# Mutations at the interface of a minibinder and a Planococcaceae alpha/beta hydrolase

Target sequence: MIGHSEGSLIGMVAANEQPATSFVSLAGAGRPLDEVLLEQLTVQLPGNLLVESRDILVQLKEGNLVAQVSPELASIFRPSVQPYLISWLAYDPQKELAKLDMPILVIGGTTDLQVPLEDAELLKAAHEKAELLIIENMNHVLKTATAVPEENMATYSNPDLPLADGLIDGMVEFLLKK

Starting binder sequence: MEEQIELLRELKERGLDVVIIFPEVVDNKLVTYLLRTNPDGDIEIYKYVYDADFPESIARILFR

Computed backbone of the complex, before any changes:
């Protein structure tokens, strides 16, 4: 079973309910959703909206809907999105990975601008038997790209680009182990 | 989706049968895909659609 991006956490939860032969986390977050979301919002929001965002996430983490959100936050925290956020805030990817009892490979790319390489290191550290594969110059969409945002994002819409070097061979080496 | 399909094909060519799980936002709905190959080598696509409006703006933060 391979989980790519948010499919990594989804796959961990599924593999804890119904074990797989092996599990691969591919460019998956190693931190809870509220930490990832607040990191992005800290770059974008003024202090008063950032305080409101933290308070909303505290409520959502408790399983509580927040009916009144500032208009500036409606694109992020509108009521239709809140049940999705509540459901996934219940899971910590480090704790979910640590529970798995099968061979595990954690893969991260050095030019992934969405999920930093540090997240893959956090996942590896959470499970003593997990293997870590770091792919040089692999971005979030599994392509070779620089860390320059415009150049990196340009690969997202280019279907002619191959998968990053070493990805397939590294996965095959892991999956063929007994 | 193209990257996950290519990944599935490359691994199948190496004799490996895998399941790939990933989310996408399609027409303001969150879709979780599950891809695998059948015994004939064709790609099977299974999906779960989150039954509510899911704006592109929040998807860009979560899956960007």
């Amino acid at each position: 079973m391979i989980g790519h991006s948010e499919g990594s956490l989804i796959g961990m939860v599924a593999a804890n309910e119904q074990p797989a032969t092996s599990f691969v986390s591919l460019a998956g977050a190693g931190r809870p959703l509220d930490e990832v979301l607040l990191e992005q919002l800290t770059v974008q929001l003024p202090g008063n909206l950032l305080v409101e965002s933290r308070d909303i996430l505290v409520q959502l983490k408790e399983g509580n809907l927040v009916a009144q959100v500032s208009p500036e936050l409606a694109s992020i925290f509108r009521p239709s999105v809140q049940p999705y956020l509540i459901s996934w805030l219940a899971y910590d990817p480090q704790k979910e990975l640590a529970k798995l009892d099968m061979p595990i490979l954690v893969i991260g790319g050095t030019t992934d601008l969405q999920v930093p390489l540090e997240d893959a290191e956090l996942l590896k550290a959470a499970h003593e038997k997990a293997e870590l594969l770091i792919i040089e110059n692999m971005n979030h969409v599994l392509k070779t790209a620089t860390a320059v945002p415009e150049e990196n994002m340009a690969t997202y819409s280019n279907p002619d680009l191959p998968l990053a070097d070493g990805l397939i061979d590294g996965m095959v080496e892991f999956l063929l182990k007994k | 989706m193209e990257e996950q399909i290519e990944l599935l094909r490359e691994l199948k060519e190496r004799g490996l049968d895998v399941v790939i799980i990933f989310p996408e936002v399609v027409d303001n709905k969150l879709v979780t895909y599950l891809l695998r190959t059948n015994p004939d080598g064709d790609i099977e696509i299974y999906k779960y659609v989150y039954d509510a409006d899911f704006p592109e703006s929040i998807a860009r933060i979560l899956f960007r």

The target is an alpha/beta hydrolase from Planococcaceae, possibly a single domain of it, and the binder is a 64-residue miniprotein. All structures and binding effects described here are computed predictions, and none has been measured.

In the starting model, the binder's first helix lays Leu7 and Leu11 on a hydrophobic patch around target Met171, while binder Arg14 forms a salt bridge with target Asp169. Binder Val19 and Ile21 pair through backbone hydrogen bonds with the target's N-terminal strand. The binder's second helix and the loop before it lie against a surface that includes target Arg78, Val81 and Tyr84.

Each variant is built on and compared with the current lead, initially the starting design. Below, residues belong to the binder unless marked as the target's.

## The first helix and the surface around target Tyr84

Variant E6D+E56S gives predicted affinity on a par with the starting design, which remains the lead. In the first helix, the shorter Asp6 keeps the charge of Glu6 and still rests on target Leu163. Position 56, in the second helix, has no persistent contact as either residue. Glu3 loses its salt bridge to target Lys143 at no evident net cost.

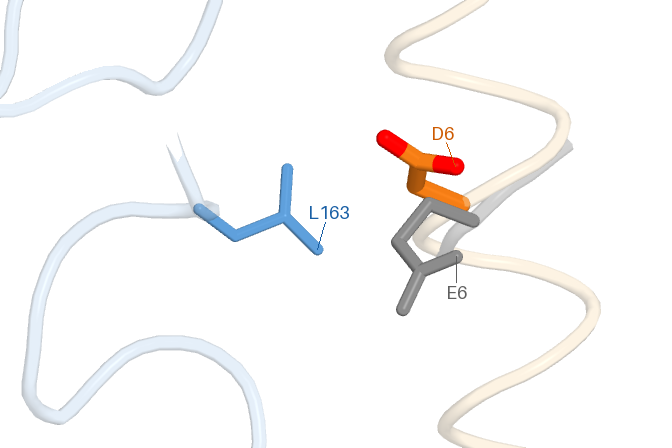
E6D beside target Leu163, with the old side chain in gray, the new one in orange and the target in blue. Here and below, any dashes link polar atoms that lie close in one sampled model; the text goes by what most predictions agree on, which may be fewer bonds.

The P23V+Y50E+A52P variant is predicted to be beneficial and becomes the current lead. Val23, in the first strand, contacts target Glu6 as proline did. In the loop, Glu50 stays against target Tyr84 but gives up the tyrosine's hydrogen bonds to the target backbone, and Pro52 settles onto target Ser80, which alanine only grazed. Salt bridges from Glu3 and Asp53 disappear. Valine may suit the strand better and proline may stiffen the loop, but their contributions cannot be separated from that of Y50E.

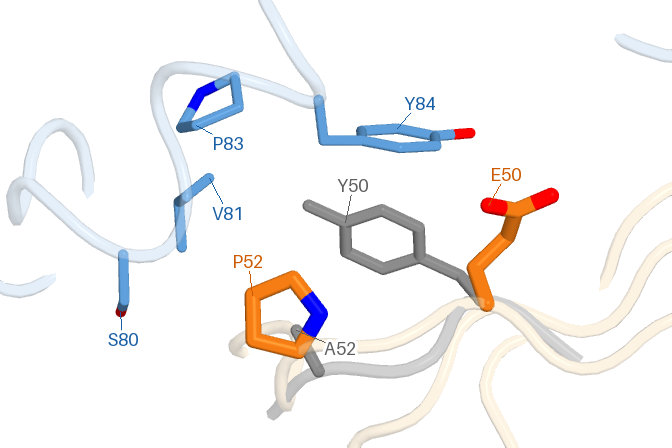
Y50E and A52P with target Ser80, Val81, Pro83 and Tyr84.

L30I+E50Y+L62Y yields a binder expected to grip the target about as firmly as the current lead, and it is not retained. Ile30, in the second strand, keeps the contact with target Tyr84, and the restored Tyr50 hydrogen-bonds to the backbone of target Ser80. In the second helix, Tyr62 loses the leucine's contact with target Leu33. The binder also shifts on the target, so gains and losses may be cancelling.

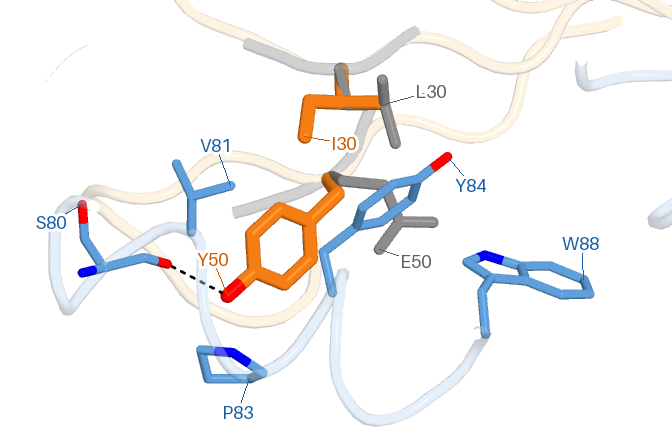
E50Y and L30I with target Ser80, Val81, Pro83, Tyr84 and Trp88.

## The binder's ends and the paired strand

Following E10V+R64Q, the target is predicted to be bound about as well as before, and the lead stands. Val10 lies on target Ile168 as Glu10 did, suggesting that this first-helix contact needs no charge. The terminal Arg64 only brushes target Ser5, Gln114 and His140, so little appears to be lost when Gln64 makes no lasting contact.

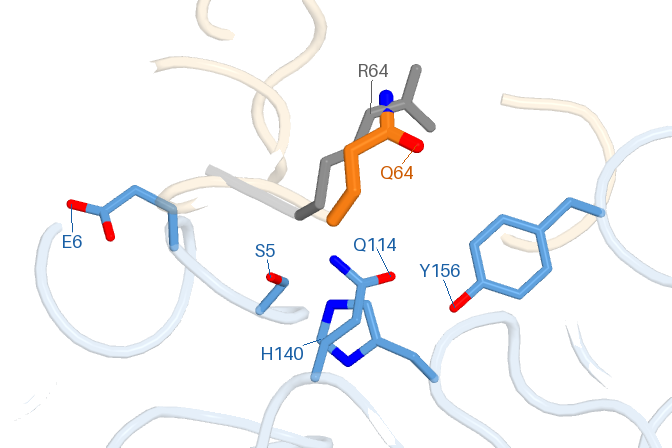
R64Q with target Ser5, Glu6, Gln114, His140 and Tyr156.

Variant E2D+D53E+R64A leaves predicted affinity essentially level and is set aside. Asp2 sits more fully against target Pro159 than Glu2 did. Glu53 preserves a backbone hydrogen bond to target Arg78, and Ala64 makes one to target Gln114. Both bonds use the binder's main chain, which may explain why the side chains can change.

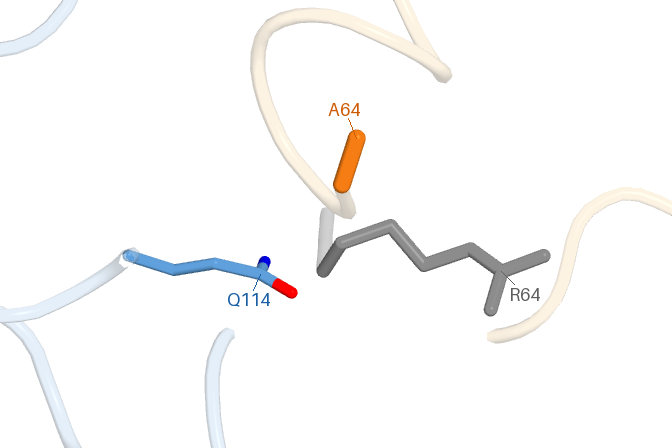
R64A near target Gln114, with the old binder superimposed on the new pose.

The I21V+D53N+I61V variant is computed to be inconsequential, so the lead is unchanged. Val21, one carbon smaller than isoleucine, keeps the contacts with target Met1, Gly7 and Ile10 and the backbone pairing with target Ile2 and His4. Asn53 lets go of target Arg78, and Val61 no longer reaches target Leu37 or Gln40, which suggests that those contacts contribute little.

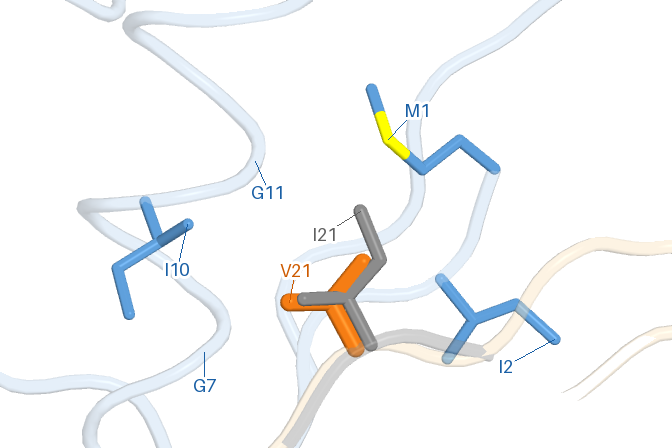
I21V with target Met1, Ile2, Gly7, Ile10 and Gly11.

## The second helix and the loop before the paired strand

L16I+F54I yields a binder modelled to hold the target about as firmly as the current lead, and neither mutation is kept. In the loop, Ile16 covers the same hydrophobic patch as leucine, formed by target Val172, Leu175 and Leu176. In the second helix, Ile54 exchanges the phenylalanine's contacts with target Val81 and Tyr84 for one with target Ile10, so it still has a nonpolar partner.

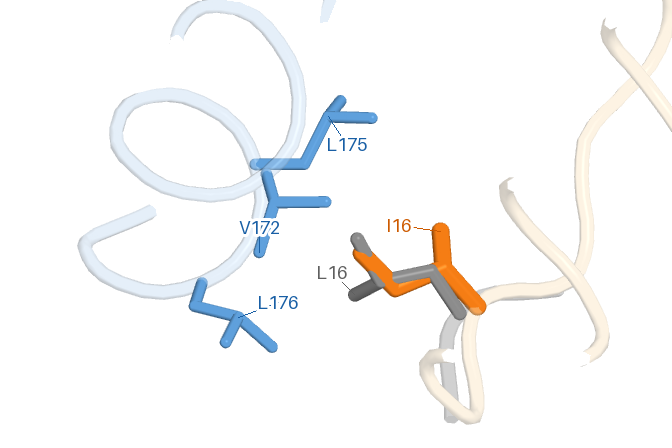
L16I with target Val172, Leu175 and Leu176.

After D53N+F63Q, the target is expected to be bound as well as by the current lead, which stays in place. Asn53 again loses the backbone bond to target Arg78. Phe63 lies against target Glu6, Tyr84 and Trp88, whereas the polar Gln63 touches and hydrogen-bonds to target Gln18. Thr32 gains a contact with target Ile10 and Phe54 with target Tyr91, perhaps offsetting the lost aromatic packing.

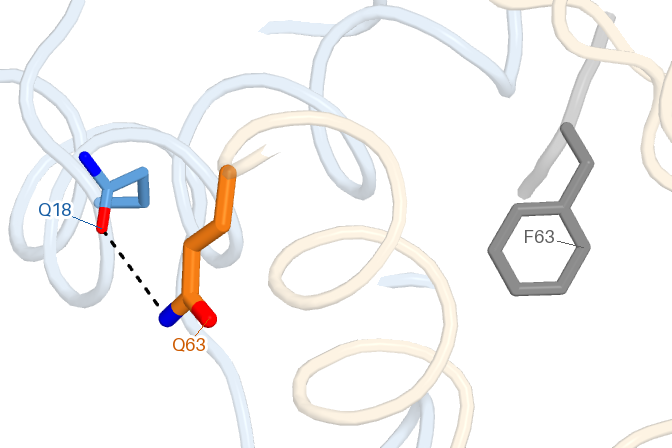
F63Q beside target Gln18, with the old binder superimposed on the new pose.

Variant P52A+F63D shows parity in predicted affinity and is not carried forward. Ala52 meets target Pro83 where proline met target Ser80. Asp63 also leaves the phenylalanine's partners for target Gln18, though without the glutamine's hydrogen bond. An aromatic ring thus appears dispensable at position 63.

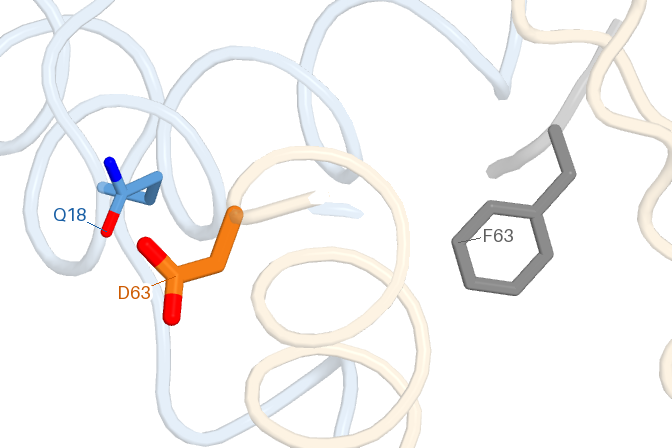
F63D beside target Gln18, with the old binder superimposed on the new pose.

The V19P+F63R variant is predicted to improve binding and becomes the current lead. Pro19 retains the backbone hydrogen bond with target Ile2, as a proline can through its carbonyl, and both it and Val18 now contact target Met1. Arg63 lies against target Gln18 and hydrogen-bonds to it, while Thr32 reaches target Ile10 and Phe54 reaches target Tyr91. Those last interactions also appear with Gln63 without a gain. That hints at a role for Pro19, but no variant isolates it from the arginine.

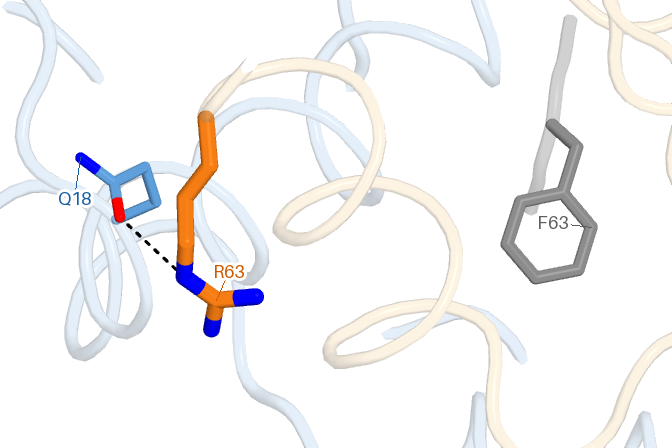
F63R beside target Gln18, with the old binder superimposed on the new pose.

E2S+L16A yields a binder with about the same predicted grip as the new lead, and it is not adopted. Ser2 gives up the salt bridge that Glu2 makes to target Lys143 in this lead. Ala16 touches target Leu175 and Leu176 but no longer target Val172. Leu11 and Val18 both gain contact with target Leu175, possibly compensating for the smaller side chain.

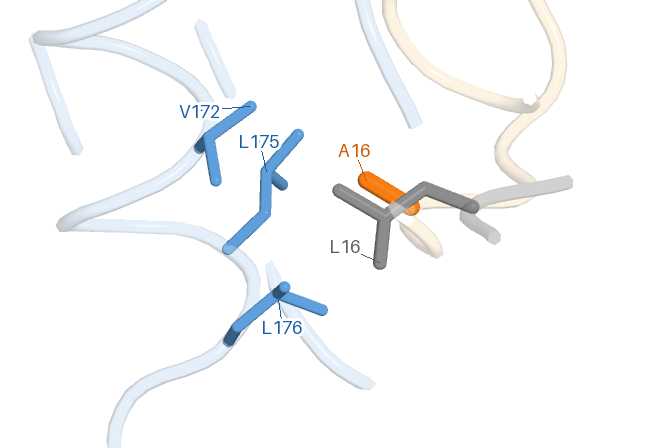
L16A with target Val172, Leu175 and Leu176.

## The hydrophobic faces and the loop before the second helix

Following L7E+N28H+E50N, the target is predicted to be bound far worse than by the current lead, and the variant is dropped. Leu7 rests on target Leu163 and Met171, whereas Glu7 places a carboxylate among target Leu142, Leu163 and Ile168, where shedding its water is probably costly. In the loop between the strands, His28 keeps a backbone bond to target Arg78 but loses target Ser75. Asn50 still touches target Tyr84 but lacks two contacts that Glu50 has in this lead, a salt bridge to target Arg78 and packing against target Val81. Any of these changes may contribute.

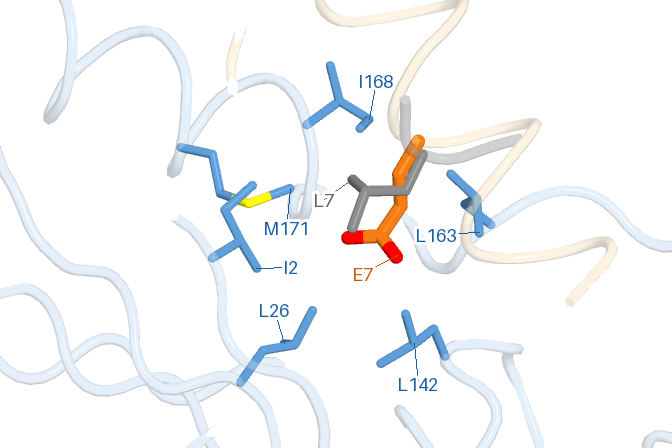
L7E with target Ile2, Leu26, Leu142, Leu163, Ile168 and Met171.

Variant I20L+F22N+E50N brings a large loss of predicted affinity and is discarded. Leu20 keeps the contact with target Ile2. Position 22 only skims the target as either residue, so any cost of removing its ring may arise within the binder's own fold. Asn50 loses the salt bridge and now scarcely reaches target Tyr84. Its presence in two large losses makes E50N suspect, although both variants also replace a hydrophobic residue with a polar one.

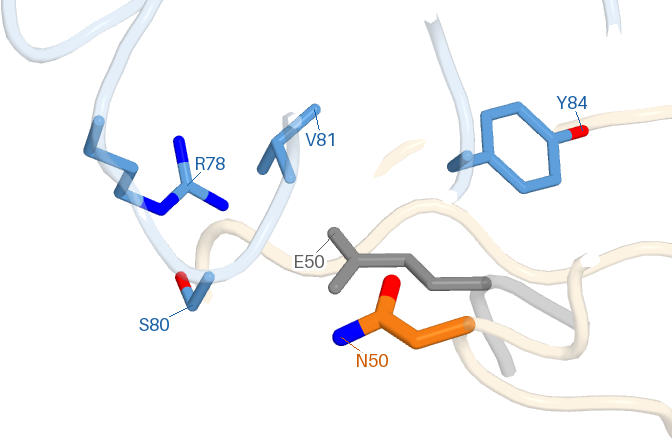
E50N with target Arg78, Ser80, Val81 and Tyr84.

The V18P+F22L+P52D variant is computed to be strongly detrimental, and the lead is kept. Pro18 loses the valine's contacts with target Met1 and Ile2, Leu22 moves against target Ile2, and the binder changes position. Asp52 forfeits the proline's packing against target Pro83 and its backbone bond to target Ser87. Proline at position 18 may distort the approach to the paired strand, but two regions loosen together and the cause remains unresolved.

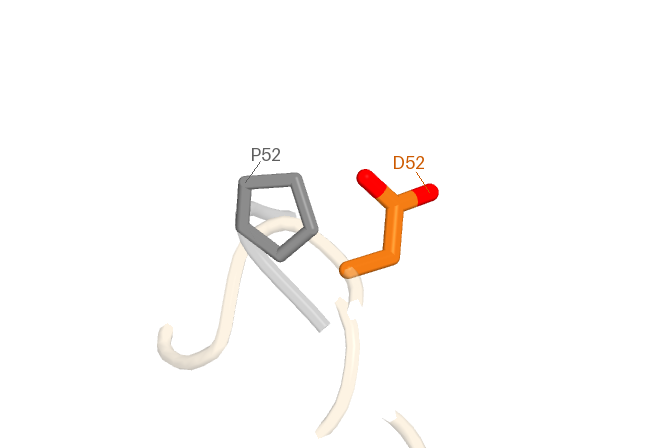
P52D with the old binder superimposed on the new pose and no target residue near enough to draw.

E10R+L30H+F54I yields a binder expected to hold on about as firmly as the current lead, which it does not replace. Arg10 stays on target Ile168 despite the charge reversal, and His30 stays on target Tyr84. Ile54 keeps target Ile10 and Tyr84 but loses the ring's reach to target Val13, Ser87, Trp88 and Tyr91. The contacts do not explain why so much packing can be spared.

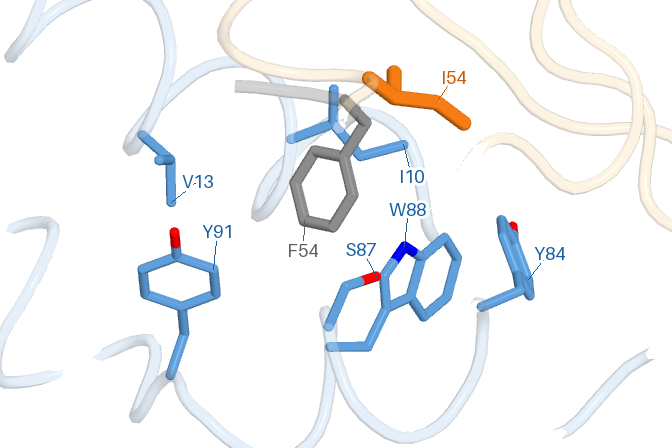
F54I with target Ile10, Val13, Tyr84, Ser87, Trp88 and Tyr91.

Following D17N+D51S, the target is predicted to be bound worse than by the current lead, so neither mutation is retained. Both remove a negative charge from a loop. Before and after, position 17 has no stable target contact and position 51 only grazes target Tyr84. However, Phe54 loses target Ser87 and Tyr91, and Pro55 also loses the latter. Similar losses are tolerated in the preceding variant, so an indirect effect on loop shape or overall charge is possible.

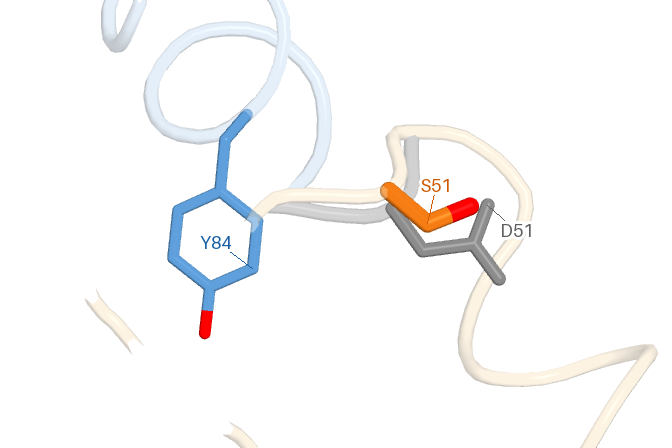
D51S beside target Tyr84.

## The interface as a whole

The best design is the lead established by V19P+F63R, which also carries P23V+Y50E+A52P. It is predicted to bind better than the starting design, and its interface is modelled with confidence.

Final binder sequence: MEEQIELLRELKERGLDVPIIFVEVVDNKLVTYLLRTNPDGDIEIYKYVEDPDFPESIARILRR

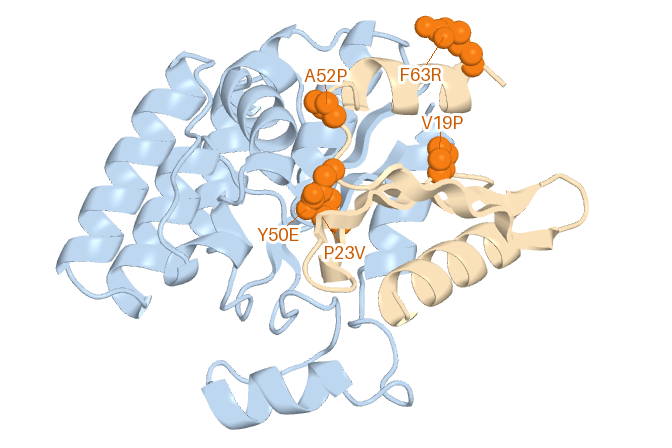
The final complex, with the target in pale blue, the binder in pale orange and the side chains that differ from the start as orange spheres.

The predictions favor a binder that pairs with the target's N-terminal strand and covers the neighboring hydrophobic surfaces. Along that strand, they favor nonpolar Val18, Pro19 and Ile20, a beta-branched isoleucine or valine at position 21, and Val23. On the first helix and the loop after it, Leu7, Leu11 and Leu16 cover the patch formed by target Leu163, Met171, Val172 and Leu175, with Arg14 pairing with target Asp169, although Leu11 and Arg14 are never varied. Around target Tyr84, the favored design uses Glu50, Pro52 and Phe54, with tyrosine at position 50 and isoleucine at position 54 tolerated in the combinations tried. Arg63 supplies a polar partner for target Gln18.

Positions 2, 10, 53 and 64 accept varied side chains, and position 16 accepts other aliphatic ones. The predictions disfavor combinations that put a charge at position 7, proline at position 18, asparagine at position 50 or aspartate at position 52, as well as those that replace Phe22 or remove both Asp17 and Asp51. Each of these cautions rests on mutations made together, so the predictions most safely favor preserving the strand pairing, its nonpolar neighbors and the loop before the second helix as a set.